Client: The target is bacterial phosphoribosylglycinamide formyltransferase, an enzyme of purine synthesis, and the site consists mostly of loops.

Target sequence: MLNLGFLSSHSGSNVQAIIDNVASGKLRANLCALVSNNSHAFVLERAKKANIPAFHISSHNYADPEKKIIEVFNEHNVNTVILAGYMKKVSADLIHNFSNRVLNIHPALLPKFGGEGMFGSNVHKAVIEAGEKTSGATIHLVTPNYDDGKILNQMTVPVLDNDTPETLAKRVLEIEHILYTDTLIKIANGEILIP

Starting nanobody: QVQLVESGGGSVQAGGSLRLSCAASGTISNISGLGWFRQAPGKEREGVAALHTYGGFTYYADSVKGRFTVSLDNAKNTVYLQMNSLKPEDTALYYCAAILDWLEERLVEKDVDYWGQGTQVTVSA

Computed backbone of the complex, before any changes:
Amino acid sequence: MLNLGFLSSHSGSNVQAIIDNVASGKLRANLCALVSNNSHAFVLERAKKANIPAFHISSHNYADPEKKIIEVFNEHNVNTVILAGYMKKVSADLIHNFSNRVLNIHPALLPKFGGEGMFGSNVHKAVIEAGEKTSGATIHLVTPNYDDGKILNQMTVPVLDNDTPETLAKRVLEIEHILYTDTLIKIANGEILIP
Amino acid sequence: QVQLVESGGGSVQAGGSLRLSCAASGTISNISGLGWFRQAPGKEREGVAALHTYGGFTYYADSVKGRFTVSLDNAKNTVYLQMNSLKPEDTALYYCAAILDWLEERLVEKDVDYWGQGTQVTVSA
Repeated sequence: MLNLGFLSSHSGSNVQAIIDNVASGKLRANLCALVSNNSHAFVLERAKKANIPAFHISSHNYADPEKKIIEVFNEHNVNTVILAGYMKKVSADLIHNFSNRVLNIHPALLPKFGGEGMFGSNVHKAVIEAGEKTSGATIHLVTPNYDDGKILNQMTVPVLDNDTPETLAKRVLEIEHILYTDTLIKIANGEILIP
Repeated sequence: QVQLVESGGGSVQAGGSLRLSCAASGTISNISGLGWFRQAPGKEREGVAALHTYGGFTYYADSVKGRFTVSLDNAKNTVYLQMNSLKPEDTALYYCAAILDWLEERLVEKDVDYWGQGTQVTVSA
């Protein structure tokens, strides 16, 4: 049984997609806790509306924010950590505390266009400048290093001749919302193995 | 716990260039924003340029856009400010700044967690 704890910094549209799919019965999972390092993040409102325990945990209110995140997730029986637009690197200690069951979504077809500095519009700009005809999103396990963890699932989208980073980003985001749920279903069914 | 050491300041004629460096040390893994503020005589300290150390987004003050470039060498934990087409109004004490949780594309003094001691830049007419 998946017991999900979320880390997210802003709007949390990928979190909302998971919430919606649990509510509809498409995904069987427990939505145990959500943490943001941004007290103004809209994702906190999404969590409250869905009756998910929601917490602002940052360097602003804790000397060791990651220790507090681990405590909160353990108190809420989290067994799987979902990174969704979390604008802070997680440590090896956090990853190991959750038995390496830490997942992230990246808006490119890893291993291409991953690593240092590959976030947000920079990814889509790089894809377009490289002349790629296909892009997409990747769900992977998180390691203490950039985006080099085990790839769990991917979905592709076309790169159109007149794409801007913005139009490509929107197209990728649409499949991101599908991909996280699809991957979690496959993990729950044993089709994708994680630690 | 974070120490910031600036270098590269000096005097230059208008139209010239300088590159500032800031080496970060200590518990730097928690830093998500690195960048530069400046304070001209008689003025408030203002944000100049910064970048997200884990993400790719940047900030530039309107007065420096197109002239200044911020960059990061992760291997050296060093942030740079390349200043081109310098003007007399760029004369200021330049401070390196580190932000532990940099989440919005704004660069304001109250968000800064660690400061360097500053390096003087003087641009003569």

How do they meet?

Consultant: Structures and outcomes here are computed, not measured, with each effect judged by comparing predicted interfaces. Numbering is sequential along each chain, not an antibody scheme. The binder's CDR2 loop lies against target Met87, Lys88, Lys89, Phe119 and Tyr146, while CDR3 reaches target His10, Asn37, Asn38, Ser59 and Lys88.

Client: What does Tyr54Thr + Leu100Arg do to the binder?

Consultant: It is predicted to bind far more weakly, with no reliable placement. Tyr54 rests against target Lys88, Lys89, Phe119 and Tyr146, and Leu100 against target Ser59. Threonine may be too small, or arginine unwelcome near the lysines.

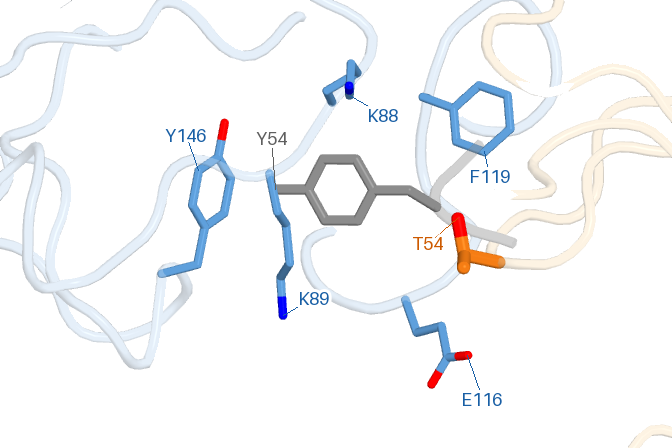
Tyr54Thr, with the old side chain gray, the new one orange, and target Lys88, Lys89, Phe119 and Tyr146 blue. In every panel, a dashed line is a polar contact in that particular model; only those that persist from model to model count as bonds in the text.

Client: And Ile99Ala + Leu103Pro?

Consultant: The pair is expected to hurt badly, leaving the binding mode uncertain. Ile99 has no lasting target contact, but Leu103 touches target Asn37 and Asn38 and hydrogen-bonds through its backbone to target His10. Either mutation could reshape CDR3.

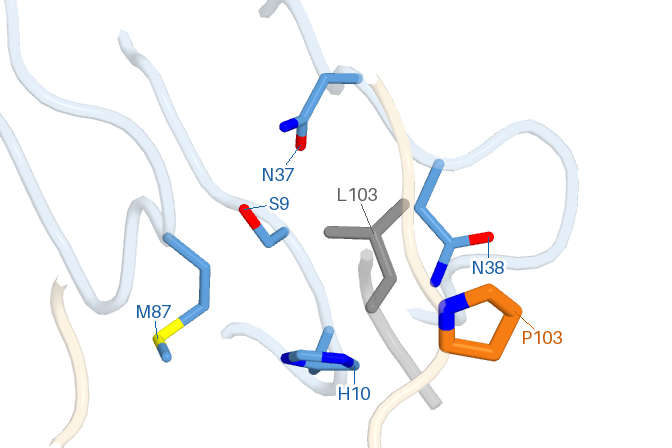
Leu103Pro from the double mutant, overlaid on the earlier pose near target His10, Asn37 and Asn38.

Client: What about Leu103Pro alone?

Consultant: That suffices to greatly destabilize the predicted complex, again without a trustworthy placement. Proline lacks an amide hydrogen and restricts the backbone, so it plausibly disrupts the bond to target His10.

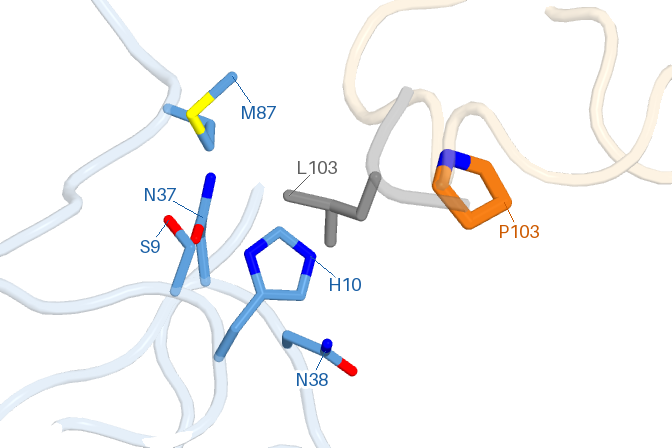
Leu103Pro overlaid on the earlier pose near target His10, Asn37 and Asn38.

Client: How does Tyr54Phe + Asp101Glu fare?

Consultant: This mutant is predicted to bind more tightly and becomes the working design. Phe54 still meets target Lys88, Lys89 and Phe119. Glu101 keeps aspartate's hydrogen bonds to target Asn37 and Ser59 and its salt bridge to Lys88, adding packing against target Ser58, His60 and Lys88. The backbone of binder Asn30 also gains a bond to that lysine. Glutamate's longer reach may be the reason, though neither mutation is isolated.

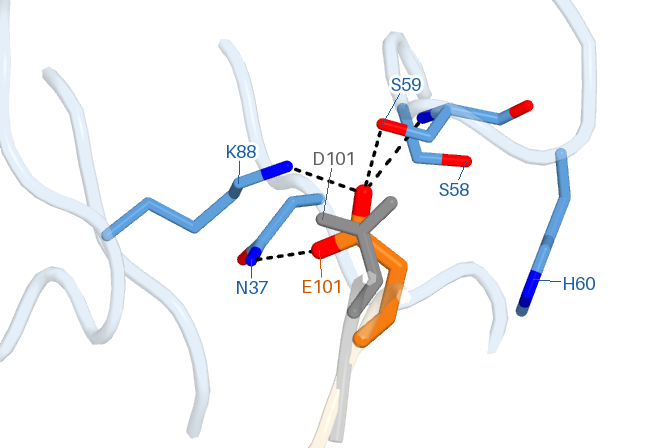
Asp101Glu among target Asn37, Ser58, Ser59, His60 and Lys88.

Client: From there, Phe54Tyr + Leu103Ile?

Consultant: Predicted binding is much weaker, and no convincing arrangement emerges. Tyrosine already fits beside the target lysines in the starting design, so suspicion falls on isoleucine. Branching near the backbone might disturb the contacts Leu103 makes with target His10 and Asn38.

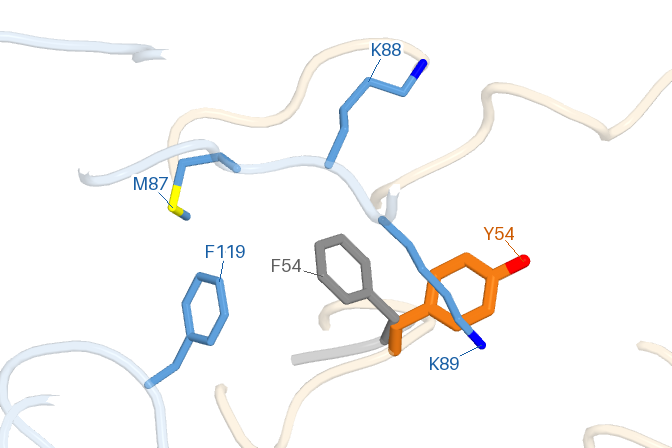
Phe54Tyr overlaid on the earlier pose beside target Met87, Lys88, Lys89 and Phe119.

Client: What happens with Gly56Pro?

Consultant: It is expected to hurt severely. Gly56 only grazes target Gly117, Met118, Phe119 and Asn122, yet the mutant cannot be placed reliably. CDR2 may need a backbone shape that proline forbids.

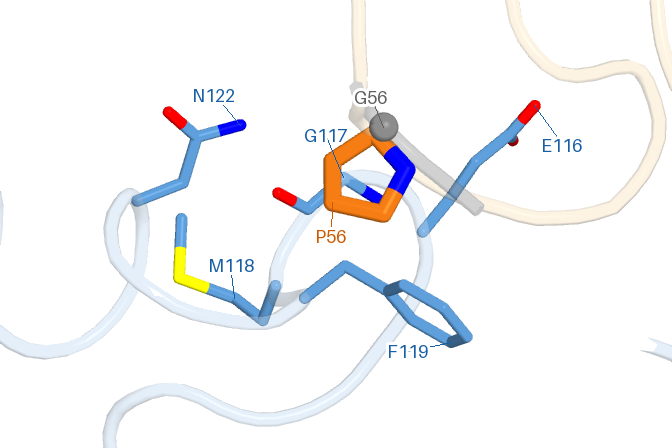
Gly56Pro overlaid on the earlier pose near target Gly117, Met118, Phe119 and Asn122.

Client: And Glu101Asn?

Consultant: It is predicted to destabilize the complex greatly, leaving its geometry unresolved. Shorter and neutral, asparagine cannot form the salt bridge to target Lys88 and may miss target Asn37 and Ser59.

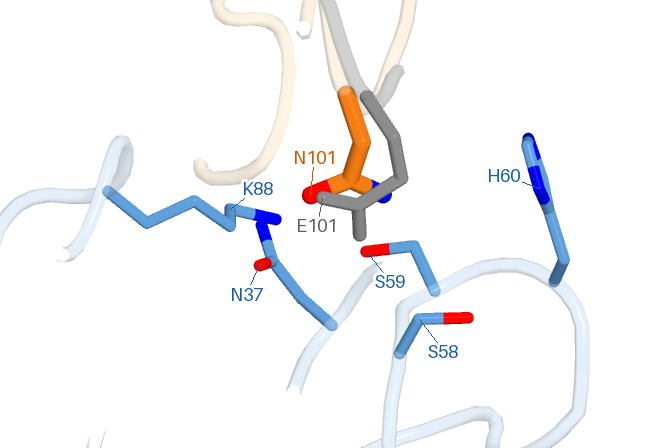
Glu101Asn overlaid on the earlier pose among target Asn37, Ser59 and Lys88.

Client: What about Asp113Glu?

Consultant: This mutant is predicted to bind far more weakly, with no dependable placement. Asp113 hydrogen-bonds to target His60. Since the charge is unchanged, the extra length probably spoils the fit.

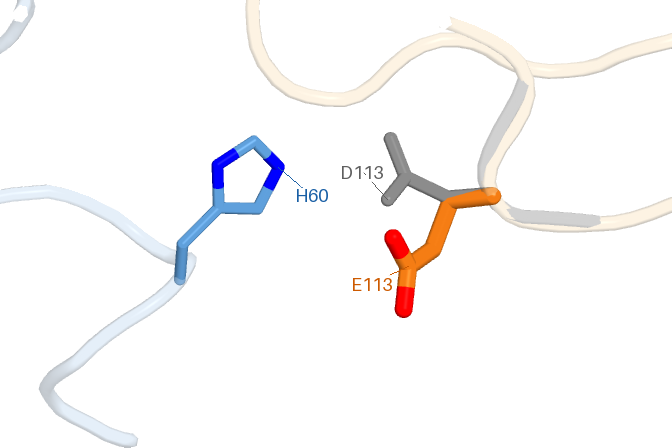
Asp113Glu overlaid on the earlier pose beside target His60.

Client: How does Trp102Tyr do?

Consultant: It is expected to help, and joins the working design. Tryptophan merely brushes target Met87 and tyrosine has no persistent partner, so the contacts don't explain the gain.

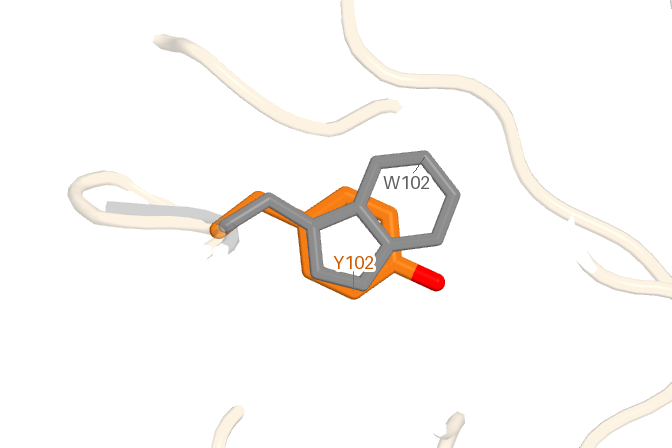
Trp102Tyr, with no target residue close enough to draw.

Client: And Phe54Leu + Asp113Met?

Consultant: Together they are predicted to destabilize the complex strongly. Leu54 keeps the ring's current partners, target Lys88, Lys89 and Tyr146. Met113, however, loses the hydrogen bond to target His60, and binder Leu100 stops packing there too, making that patch the likelier cause.

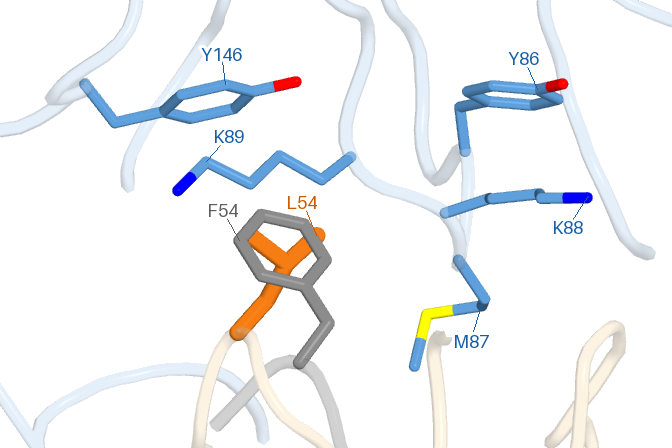
Phe54Leu beside target Lys88, Lys89 and Tyr146.

Client: What does Gly55Arg do?

Consultant: It is predicted to stabilize the complex, so the working design takes it. Glycine's backbone bond to target Gly117 gives way to a hydrogen bond with the backbone of target Tyr86 and packing against target Met87 and Phe119. Arginine's long stem and polar tip seem to suit this mixed surface. Binder Leu100 also gains a backbone bond to target Lys88, and binder Leu103 settles against target Met87.

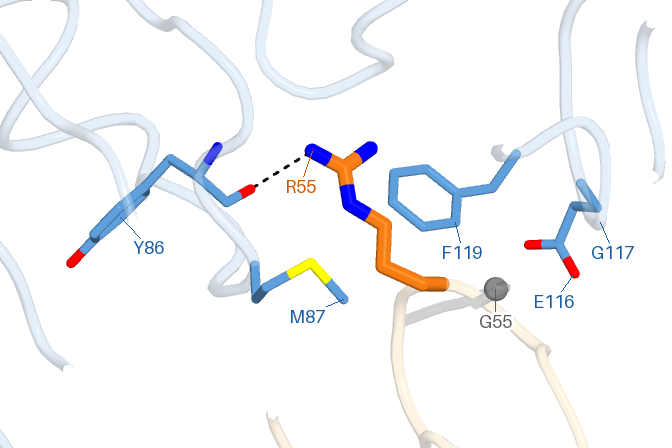
Gly55Arg among target Tyr86, Met87, Gly117 and Phe119.

Client: What about Tyr102Ile + Asp113Asn?

Consultant: Much weaker binding is predicted. Ile102 skims target Met87 just as tyrosine does, but Asn113 lets go of target His60. Binder Asn30 loses its contacts with target Ser59, Ala63 and Lys88, and new packing of binder Glu101 on target Ser59 apparently cannot compensate.

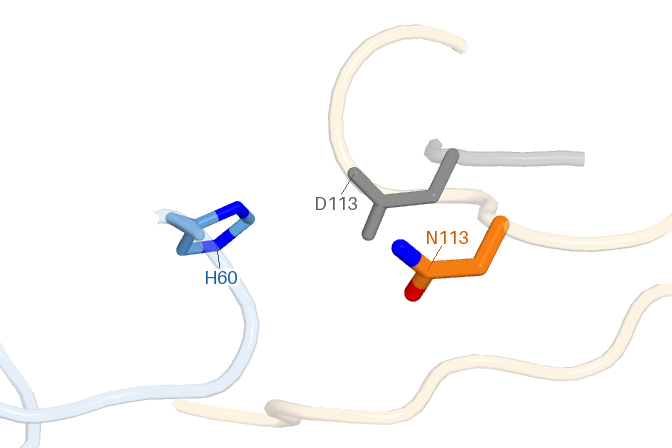
Asp113Asn beside target His60.

Client: And Phe54Tyr + Asp113Asn?

Consultant: This combination is expected to hurt. Tyr54 retains phenylalanine's partners, while Asn113 trades the hydrogen bond to target His60 for a glancing touch, and binder Phe57 loses its packing against target Phe119. The histidine bond is again a suspect, though the mutations aren't separated.

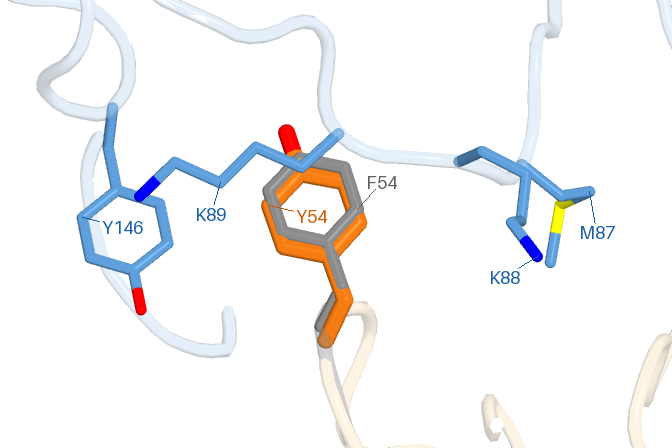
Phe54Tyr beside target Met87, Lys88, Lys89 and Tyr146.

Client: How does Ser32Asp + Asp111Glu fare?

Consultant: Predicted binding is about the same, so the working design stays. Ser32 scarcely reaches target Lys88, whereas Asp32 packs against it and forms a salt bridge. Binder Asn30 meanwhile loses its hold on target Ser59, Ala63 and Lys88, perhaps cancelling the gain. Neither acid at binder position 111 engages the target steadily.

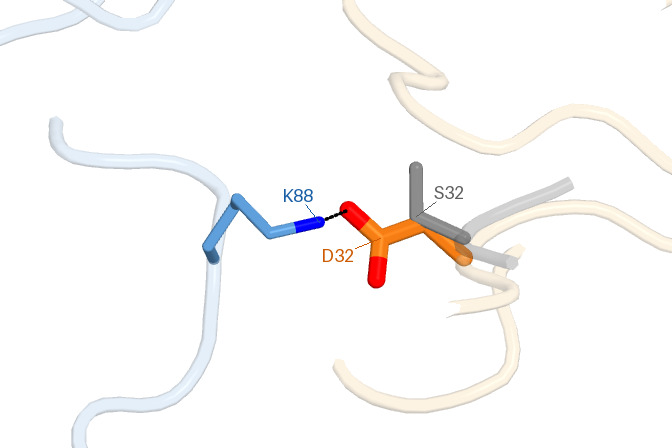
Ser32Asp beside target Lys88.

Client: What happens with Arg55Trp?

Consultant: The mutant is predicted to bind more weakly. Tryptophan keeps target Met87 and Phe119, adds target Tyr146, and bonds to the target backbone at Met87 instead of Tyr86. But packing is lost between binder His52 and target Met87, and between binder Phe54 and target Lys88, suggesting that the bulky ring displaces its neighbours.

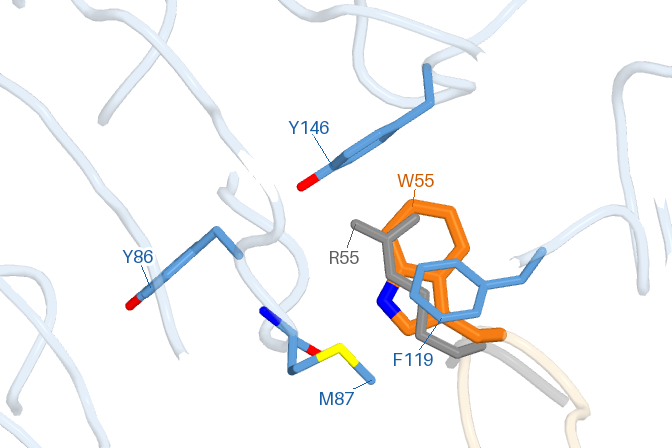
Arg55Trp among target Tyr86, Met87, Phe119 and Tyr146.

Client: And Arg55Leu + Tyr102His?

Consultant: They are predicted to destabilize the complex. Leu55 preserves the packing on target Met87 and Phe119, but swaps the bond to target Tyr86 for a backbone bond to target Gly117. His102 leans on target Asn38, where tyrosine only brushes target Met87. Losing arginine's polar tip may matter, but histidine could share the blame.

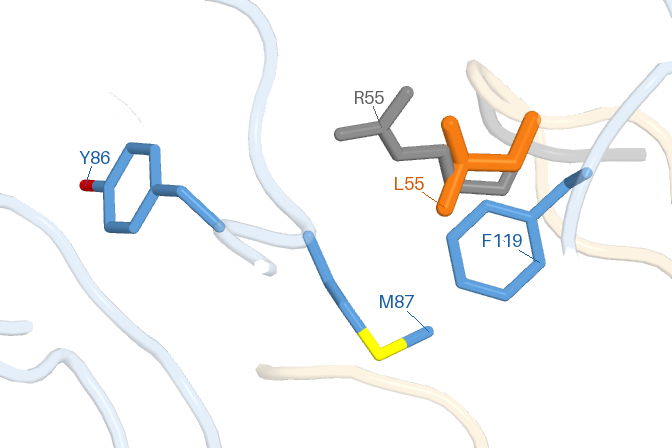
Arg55Leu among target Tyr86, Met87 and Phe119.

Client: Which design comes out best?

Consultant: The one carrying Tyr54Phe + Gly55Arg + Asp101Glu + Trp102Tyr, predicted to bind far more tightly than the start, with a confidently modelled interface.

Final sequence: QVQLVESGGGSVQAGGSLRLSCAASGTISNISGLGWFRQAPGKEREGVAALHTFRGFTYYADSVKGRFTVSLDNAKNTVYLQMNSLKPEDTALYYCAAILEYLEERLVEKDVDYWGQGTQVTVSA

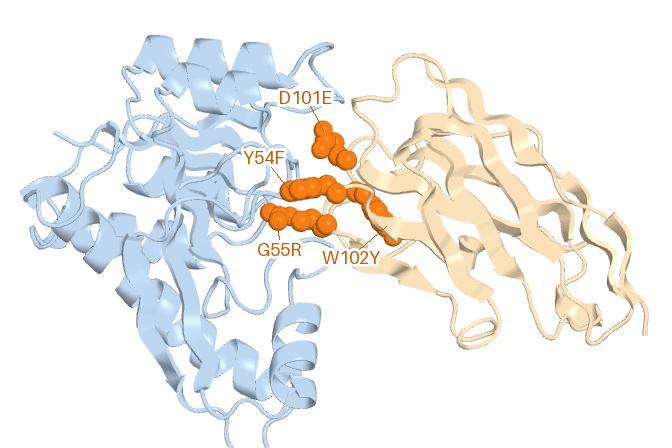
The final complex, with the target pale blue, the binder pale orange and the mutated side chains as orange spheres.

Client: So what does this target want from a binder?

Consultant: The predictions favor two precisely sized acids in CDR3: Glu101, linking target Asn37, Ser59 and Lys88, and Asp113, facing target His60. Binder Leu100 and Leu103 add packing and backbone bonds, supported by Asn30 in CDR1. Tyrosine is preferred to tryptophan at binder position 102, for unclear reasons.

In CDR2, they favor Phe54 against the target lysines and a long, polar-tipped Arg55 reaching the backbone of target Tyr86, with binder His52 and Phe57 covering target Met87.

They argue against proline at binder positions 56 and 103, tryptophan at 55, asparagine at 101, and replacing Asp113. A new contact seems to offer little when it costs other binder residues theirs.